# Swaps in an antibody Fv against thioredoxin-related transmembrane protein 1

The target was the thioredoxin domain of human thioredoxin-related transmembrane protein 1.

Target sequence: RRSNVRVITDENWRELLEGDWMIEFYAPWCPACQNLQPEWESFAEWGEDLEVNIAKVDVTEQPGLSGRFIITALPTIYHCKDGEFRRYQGPRTKKDFINFISDKEW

Starting heavy (HC) and light (LC) chains, each numbered sequentially: VH: QVQLVQSGAEVKKPGASVKVSCKASGYTFDEGAINWMRQAPGQGLEWMGWIIPFAGFRTYADKFQGRVTFTLDTSISTAYMELSRLRSDDTAVYYCARQVGILFPAFIFEEIWGQGTLVTVSS VL: DVVMTQSPLSLPVTLGQPASISCRSSQSLLADDGNNLLHWYLQKPGQSPQLLIYLASNRASGVPDRFSGSGSGTDFTLKISRVEAEDVGVYYCMQNLYEPYTFGQGTKLEIK

The two are predicted to dock like this:
Amino acid sequence: RRSNVRVITDENWRELLEGDWMIEFYAPWCPACQNLQPEWESFAEWGEDLEVNIAKVDVTEQPGLSGRFIITALPTIYHCKDGEFRRYQGPRTKKDFINFISDKEW
Amino acid sequence: QVQLVQSGAEVKKPGASVKVSCKASGYTFDEGAINWMRQAPGQGLEWMGWIIPFAGFRTYADKFQGRVTFTLDTSISTAYMELSRLRSDDTAVYYCARQVGILFPAFIFEEIWGQGTLVTVSS
Amino acid sequence: DVVMTQSPLSLPVTLGQPASISCRSSQSLLADDGNNLLHWYLQKPGQSPQLLIYLASNRASGVPDRFSGSGSGTDFTLKISRVEAEDVGVYYCMQNLYEPYTFGQGTKLEIK
Repeated sequence: RRSNVRVITDENWRELLEGDWMIEFYAPWCPACQNLQPEWESFAEWGEDLEVNIAKVDVTEQPGLSGRFIITALPTIYHCKDGEFRRYQGPRTKKDFINFISDKEW
Repeated sequence: QVQLVQSGAEVKKPGASVKVSCKASGYTFDEGAINWMRQAPGQGLEWMGWIIPFAGFRTYADKFQGRVTFTLDTSISTAYMELSRLRSDDTAVYYCARQVGILFPAFIFEEIWGQGTLVTVSS
Repeated sequence: DVVMTQSPLSLPVTLGQPASISCRSSQSLLADDGNNLLHWYLQKPGQSPQLLIYLASNRASGVPDRFSGSGSGTDFTLKISRVEAEDVGVYYCMQNLYEPYTFGQGTKLEIK
């Protein structure tokens, strides 16, 4: 089954300059990131309906991005709109991600 | 040698705005992030937010949302913090600080602070 | 907001003696990757703050080995094995696991 999660890299990060985004910074070996993965994929299925782009960045493969963002722990989740970032600090479930976006808690 | 040099002290009246500059030298300006903090006289430190020079991405602490704006002039490696609708309790020393942190694979944090800019707000 | 509570707030120390400063957070600062996002700063009189310890226990560049940090979760300690005159100032703990980043109230270290 195809993933609805957009992969952001050192080569295409400029896509973040337009639109509304939820972005996960992760590492493949990180247990909390592995636990998040099914919730993140499920959340991404709602992206079109919520008018938000759901993305991930592999910090182990993207030194440009991981060295330039404030990533203090993994996973780190940001909402981004119009160049303003807000760290998502709520529960890491599909329901809570959807509520965060639909209630405009950012 | 990495340095952040801030603009000089300012005296403002309530309701005015102030714009503090933070000029970077000795490193590639688009590497790392610029954090802004303030310290009221005799008080502790308060974080105001950050800006990432390579793309202008920023965040503002909720307390300052709507009153603070971070901007850049990358041609002169300078970051700016503008605080509007000043009140007497905005009297503080304002600091910029550059953070370069690479969490993976190595946890190397470097952080350099500017010298501070005293902003006094009085009637 | 994560509340950072330091003790003591005032710490007079005899030159050459050890000193210890406690920092307690209202939420765990232990991230899922095993790092504690707790940092220590020293603000010497008339100067801007300087990073002293990062990630609870790592000394920043140029910091003497008489400074050490320890702790995990909600309880952290900064120790100075032998206080020198240049150590005078206000010590702050800071967390950056949660936004807004927050600082402790400060501990003023004095020689007496």

Every structure and outcome here reflects a computational prediction rather than a laboratory measurement.

## HC A33T/G101I and LC N96S

HC A33T/G101I with LC N96S was expected to leave binding about unchanged, so the starting design remained the running best. HC Thr33 lay against target Ile70 as alanine had, and HC Ile101 reached target Thr72. LC Ser96, however, lost asparagine's packing and backbone hydrogen bond with that threonine, so gains and losses may have cancelled.

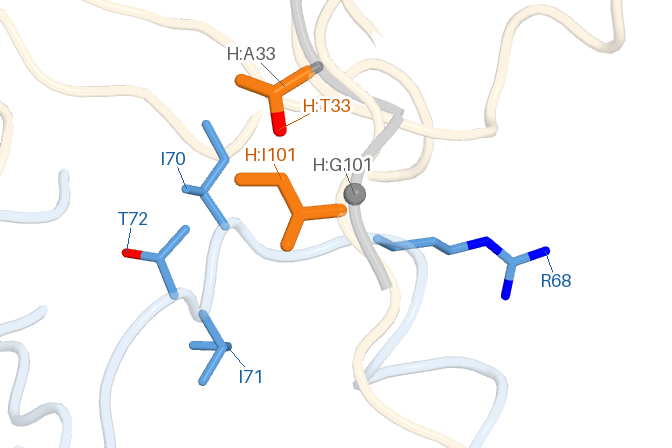
HC A33T/G101I is shown with old side chains in gray, new ones in orange, and target Arg68, Ile70, Ile71 and Thr72 in blue. Throughout, dashed lines are the polar contacts of just the one model drawn; the discussion ignores those that don't recur across predictions.

## HC G101S/I102T/A106Y

Set against the running best, HC G101S/I102T/A106Y was superior in predicted binding and was carried forward. Where glycine had only grazed target Ser66, HC Ser101 formed a backbone-to-backbone hydrogen bond with target Ile71. HC Thr102 gave up isoleucine's packing on target Gly67, and HC position 106 made no lasting contact before or after. The new bond may have helped seat CDR-H3, but no swap could be credited individually.

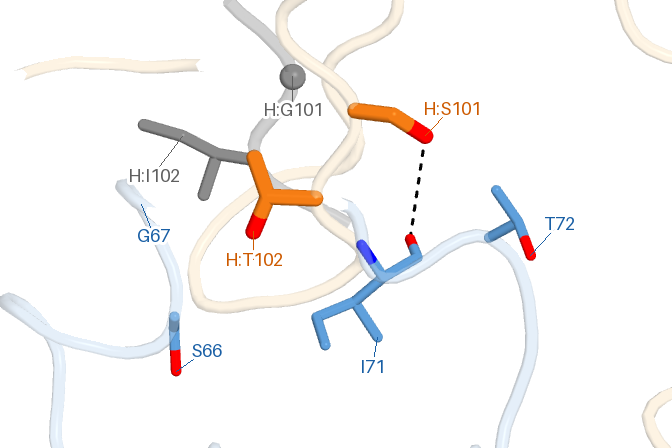
HC G101S/I102T is shown beside target Ser66, Gly67, Ile71 and Thr72.

## HC F54Y/F57W/R58Y

With HC F54Y/F57W/R58Y, the binder was predicted to grip the target less well, and the candidate was dropped. In CDR-H2, HC Tyr54 gained hydrogen bonds to target Trp13 and Arg68 but lost packing against Leu65 and Phe69. HC Trp57 no longer touched target Gly83, and HC Tyr58 lost arginine's hydrogen bond to the target Asp82 backbone. The new polar contacts apparently did not repay the disturbed fit against this largely hydrophobic patch.

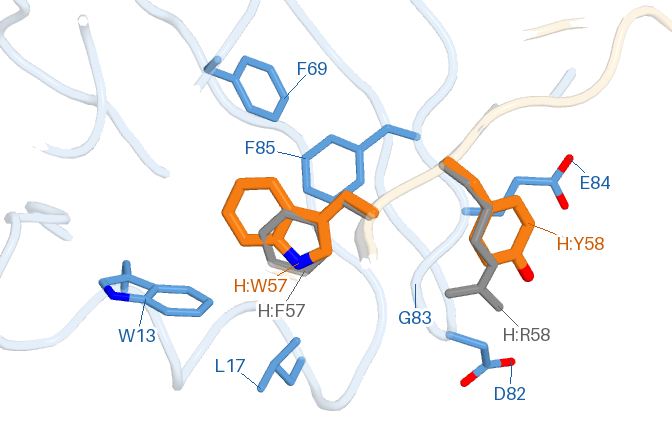
HC F57W/R58Y is shown with target Trp13, Leu17, Phe69 and Asp82 through Phe85.

## HC I52V/S101L and LC N35I

The HC I52V/S101L and LC N35I candidate was modelled as a weaker binder than the running best and was discarded. The shorter HC Val52 kept target Phe69 but lost Arg68, while HC Leu101 exchanged the backbone bond to target Ile71 for packing on Thr72. LC position 35 stayed clear of the target, yet LC Asp33 and LC Asn96 lost hydrogen bonds, suggesting a partly indirect cost.

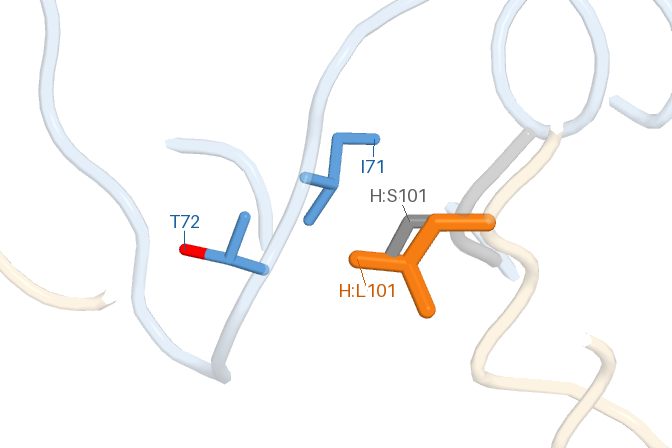
HC S101L is shown beside target Ile71 and Thr72.

## HC I52K/F57L and LC Y98T

With HC I52K/F57L and LC Y98T introduced, predicted affinity fell sharply, and the running best stood. The complex could not be placed reliably, leaving only the old contacts to interpret. HC Ile52 had rested on target Arg68 and Phe69, where lysine might meet charge repulsion. HC Phe57 had covered a patch including target Trp13, Leu16, Leu17, Phe69 and Phe85, and LC Tyr98 had touched target Gln89. Smaller side chains may have left either site underfilled.

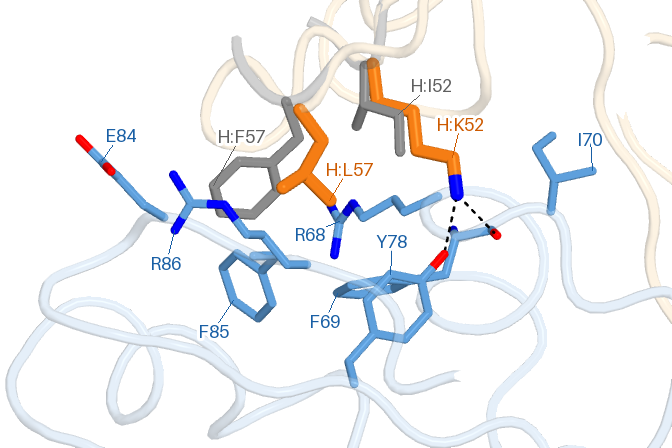
HC I52K/F57L is shown near target Arg68, Phe69, Tyr78 and Phe85, with the old binder overlaid on the new pose.

## LC A31S

LC A31S was expected to bind more tightly than the running best, and replaced it. Serine, like alanine, only brushed target Ala73, while LC Glu99 lost a hydrogen bond to the target Arg87 backbone. The contacts did not explain the gain.

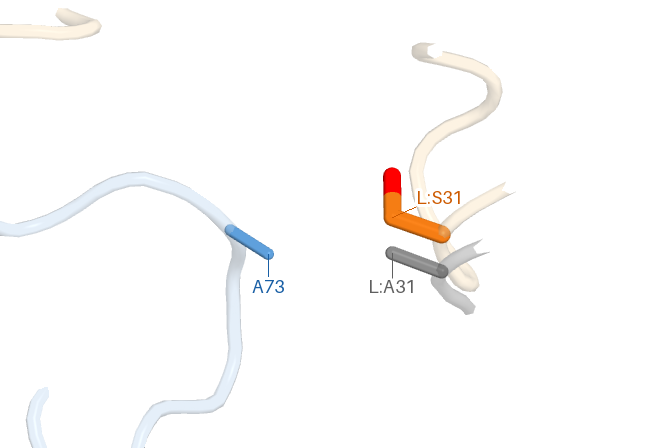
LC A31S is shown beside target Ala73.

## HC S101H and LC D33Y/N96S

HC S101H with LC D33Y/N96S was expected to leave the complex about as stable, and was not retained. LC Tyr33 replaced aspartate's hydrogen bond to the target Leu74 backbone with packing against target Trp29, Ala73 and Leu74, possibly an even trade. HC position 101 stayed marginal to the interface, and LC Ser96 preserved the backbone bond to target Arg87.

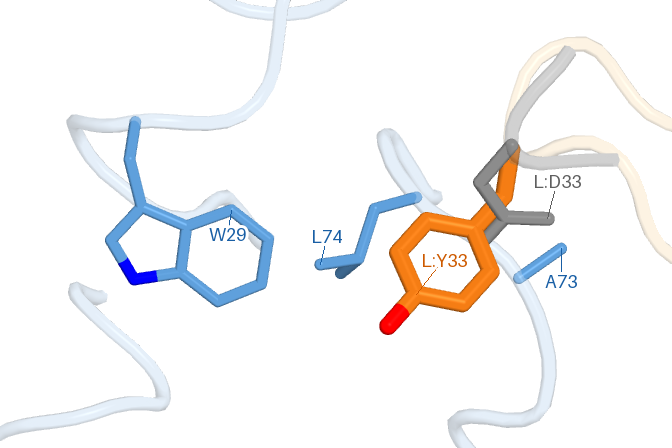
LC D33Y is shown with target Trp29, Ala73 and Leu74.

## HC R58L and LC L37K/Y101Q

Compared with the running best, HC R58L with LC L37K/Y101Q showed inferior computed binding and was set aside. HC Leu58 kept the backbone pairing with target Gly83 and Phe85, but its nonpolar side chain could not hydrogen-bond to target Asp82. LC Lys37 traded packing on target Thr72 for a bond to its backbone, and LC Gln101 lost tyrosine's glancing contacts. HC Trp50 also withdrew from target Tyr78 and Phe85, which may have contributed.

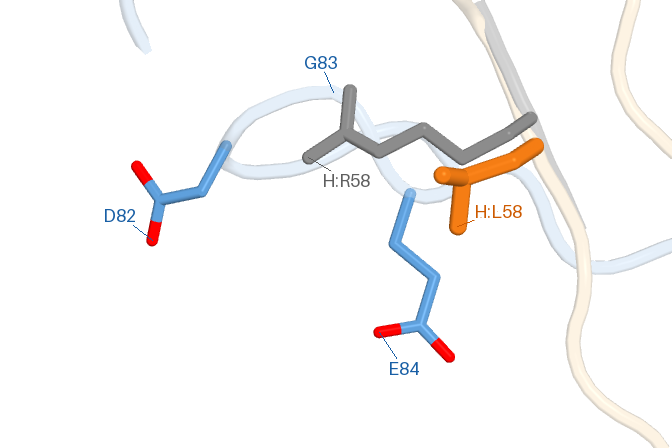
HC R58L is shown beside target Asp82, Gly83 and Glu84.

## HC I52V

With HC I52V alone, the binder was predicted to grip about as well, and isoleucine stayed. Valine only skimmed target Arg68 and Phe69, but HC Trp50 now reached the latter, perhaps compensating. This swap alone therefore seemed unlikely to explain the earlier decline alongside HC S101L and LC N35I.

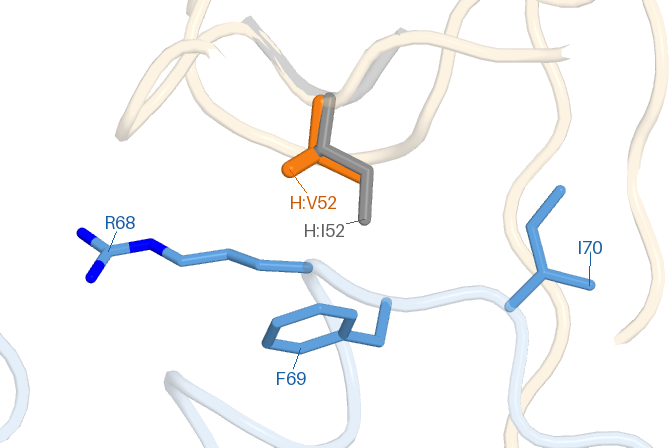
HC I52V is shown with target Arg68, Phe69 and Ile70.

## HC T59N/S101F/T102Y

The HC T59N/S101F/T102Y candidate was modelled as a slightly stronger binder and became the running best. HC Phe101 and HC Tyr102 settled against target Thr72 and Gly67, respectively, which their smaller predecessors had scarcely reached. Glycine's lack of a side chain plausibly left room for a ring. HC Asn59 lay against target Phe85 instead of hydrogen-bonding to its backbone.

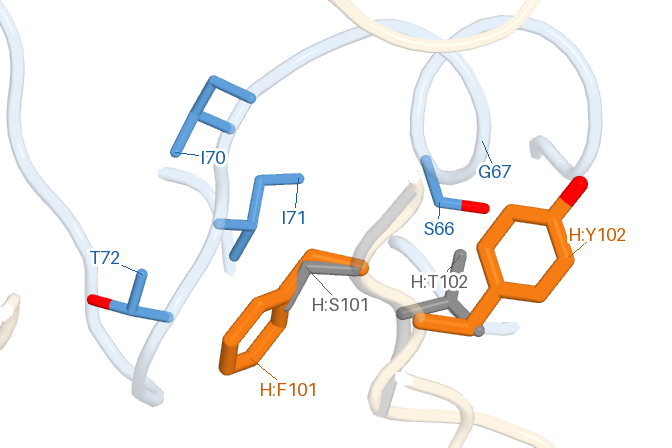
HC S101F/T102Y is shown with target Ser66, Gly67, Ile70, Ile71 and Thr72.

## HC F101Q

With HC F101Q introduced, predicted affinity held steady, and phenylalanine was kept. Glutamine also packed against target Thr72, suggesting that this contact needed no aromatic ring.

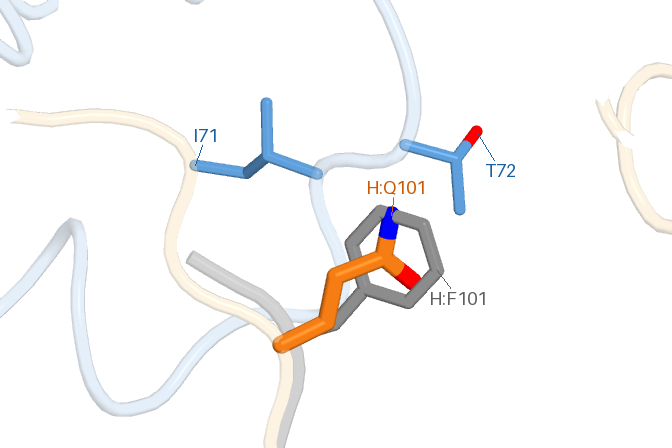
HC F101Q is shown beside target Ile71 and Thr72.

## HC F54I/Q99L/F104T

HC F54I/Q99L/F104T was expected to bind more weakly than the running best and was dropped. HC Ile54 lost target Leu65 and Phe69, as tyrosine had. HC Thr104 touched target Ile71 instead of Trp29 and Thr60, and HC Leu99 lost a faint contact with target Ile70. The salt bridge between LC Glu99 and target Arg87 also disappeared. Reduced aromatic packing was a plausible cause, although no swap was isolated.

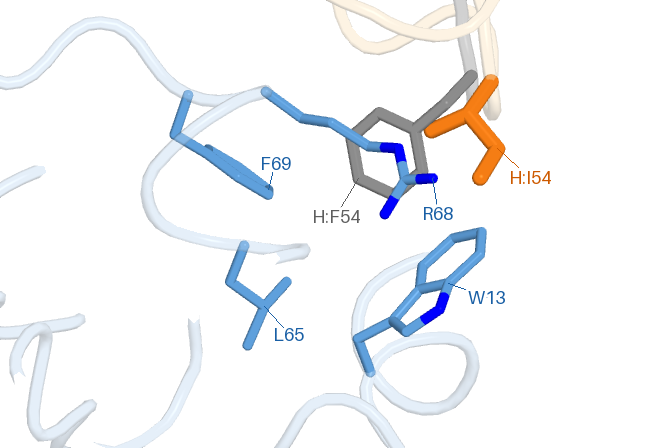
HC F54I is shown with target Trp13, Leu65, Arg68 and Phe69.

## HC F57L and LC N96T/Y98T

HC F57L with LC N96T/Y98T was expected to weaken the complex greatly and was discarded. No dependable pose emerged, so the fate of the backbone bond from LC Asn96 to target Thr72 was unknown. This candidate shared HC F57L and LC Y98T with the earlier sharp decline. That implicated the ring on the hydrophobic patch, the ring on target Gln89, or both.

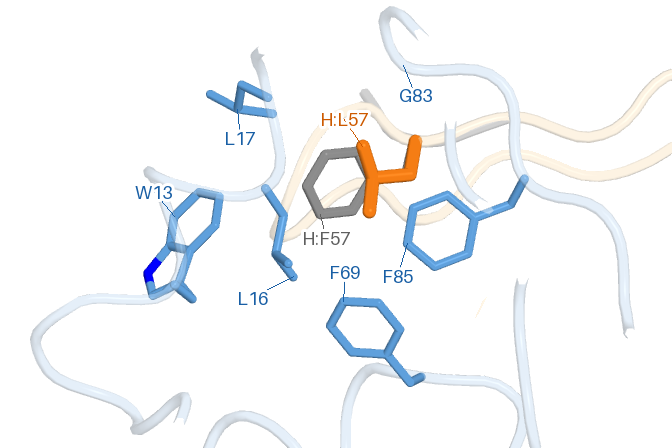
HC F57L is shown with target Trp13, Leu16, Leu17, Phe69, Gly83 and Phe85.

## HC F101S

Set against the running best, HC F101S was indistinguishable in predicted binding and was not adopted. Serine gave up the packing on target Thr72, while HC Tyr102 gained contact with target Ser66. The slight advantage of HC T59N/S101F/T102Y thus probably came from HC Asn59, HC Tyr102 or both.

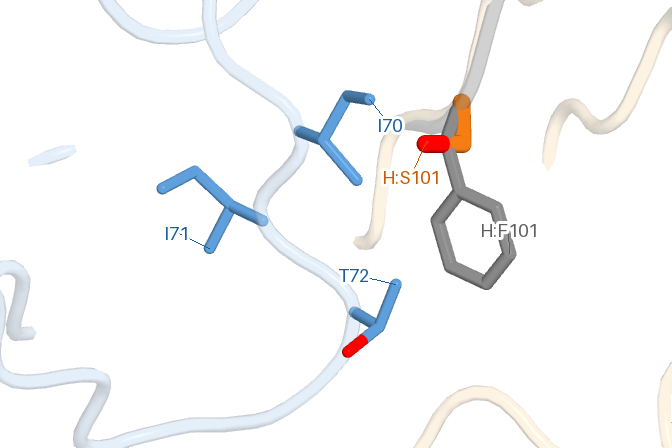
HC F101S is shown beside target Ile70, Ile71 and Thr72.

## The resulting design

The overall best carried HC T59N/G101F/I102Y/A106Y and LC A31S. It was predicted to bind far better than the starting design, with a confidently modelled interface.

Final sequences: VH: QVQLVQSGAEVKKPGASVKVSCKASGYTFDEGAINWMRQAPGQGLEWMGWIIPFAGFRNYADKFQGRVTFTLDTSISTAYMELSRLRSDDTAVYYCARQVFYLFPYFIFEEIWGQGTLVTVSS VL: DVVMTQSPLSLPVTLGQPASISCRSSQSLLSDDGNNLLHWYLQKPGQSPQLLIYLASNRASGVPDRFSGSGSGTDFTLKISRVEAEDVGVYYCMQNLYEPYTFGQGTKLEIK

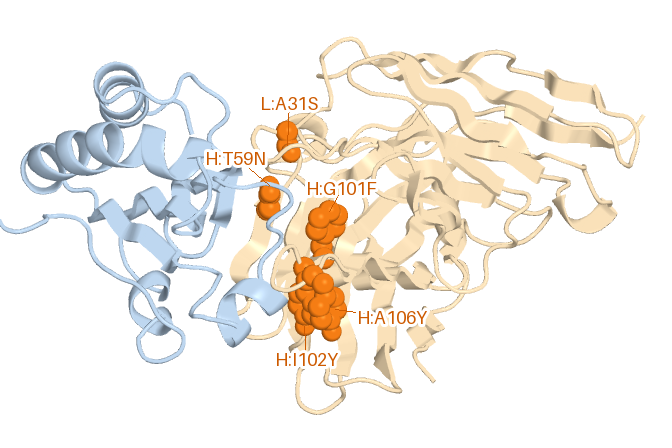
The final complex is shown with the target in pale blue, the binder in pale orange, and side chains differing from the start as orange spheres.

## What the target wanted from a binder

The predictions favored a hydrophobic CDR-H2, with HC Trp50, Phe54 and Phe57 covering the surface around target Trp13, Phe69 and Phe85. Beside them, HC Arg58 paired with the target backbone and donated a hydrogen bond to target Asp82. Acidic HC Asp30, HC Asp62, LC Asp32 and LC Glu99 met target Arg68, Arg86, Arg92 and Arg87, respectively, though none was varied.

Elsewhere, the favored design placed HC Leu103 along target Ile71 to Leu74, HC Phe104 on target Trp29 and LC Tyr98 on target Gln89. The predictions preferred LC Ser31 to alanine and, less certainly, supported HC Asn59 with HC Tyr102. HC position 101 accepted phenylalanine, glutamine or serine, and HC position 52 tolerated valine.

The predictions most disfavored shrinking HC Phe57 and LC Tyr98 together. They also argued against replacing HC Phe54, Arg58 or Phe104, or putting lysine at HC position 52, although each of those swaps was seen only in combination.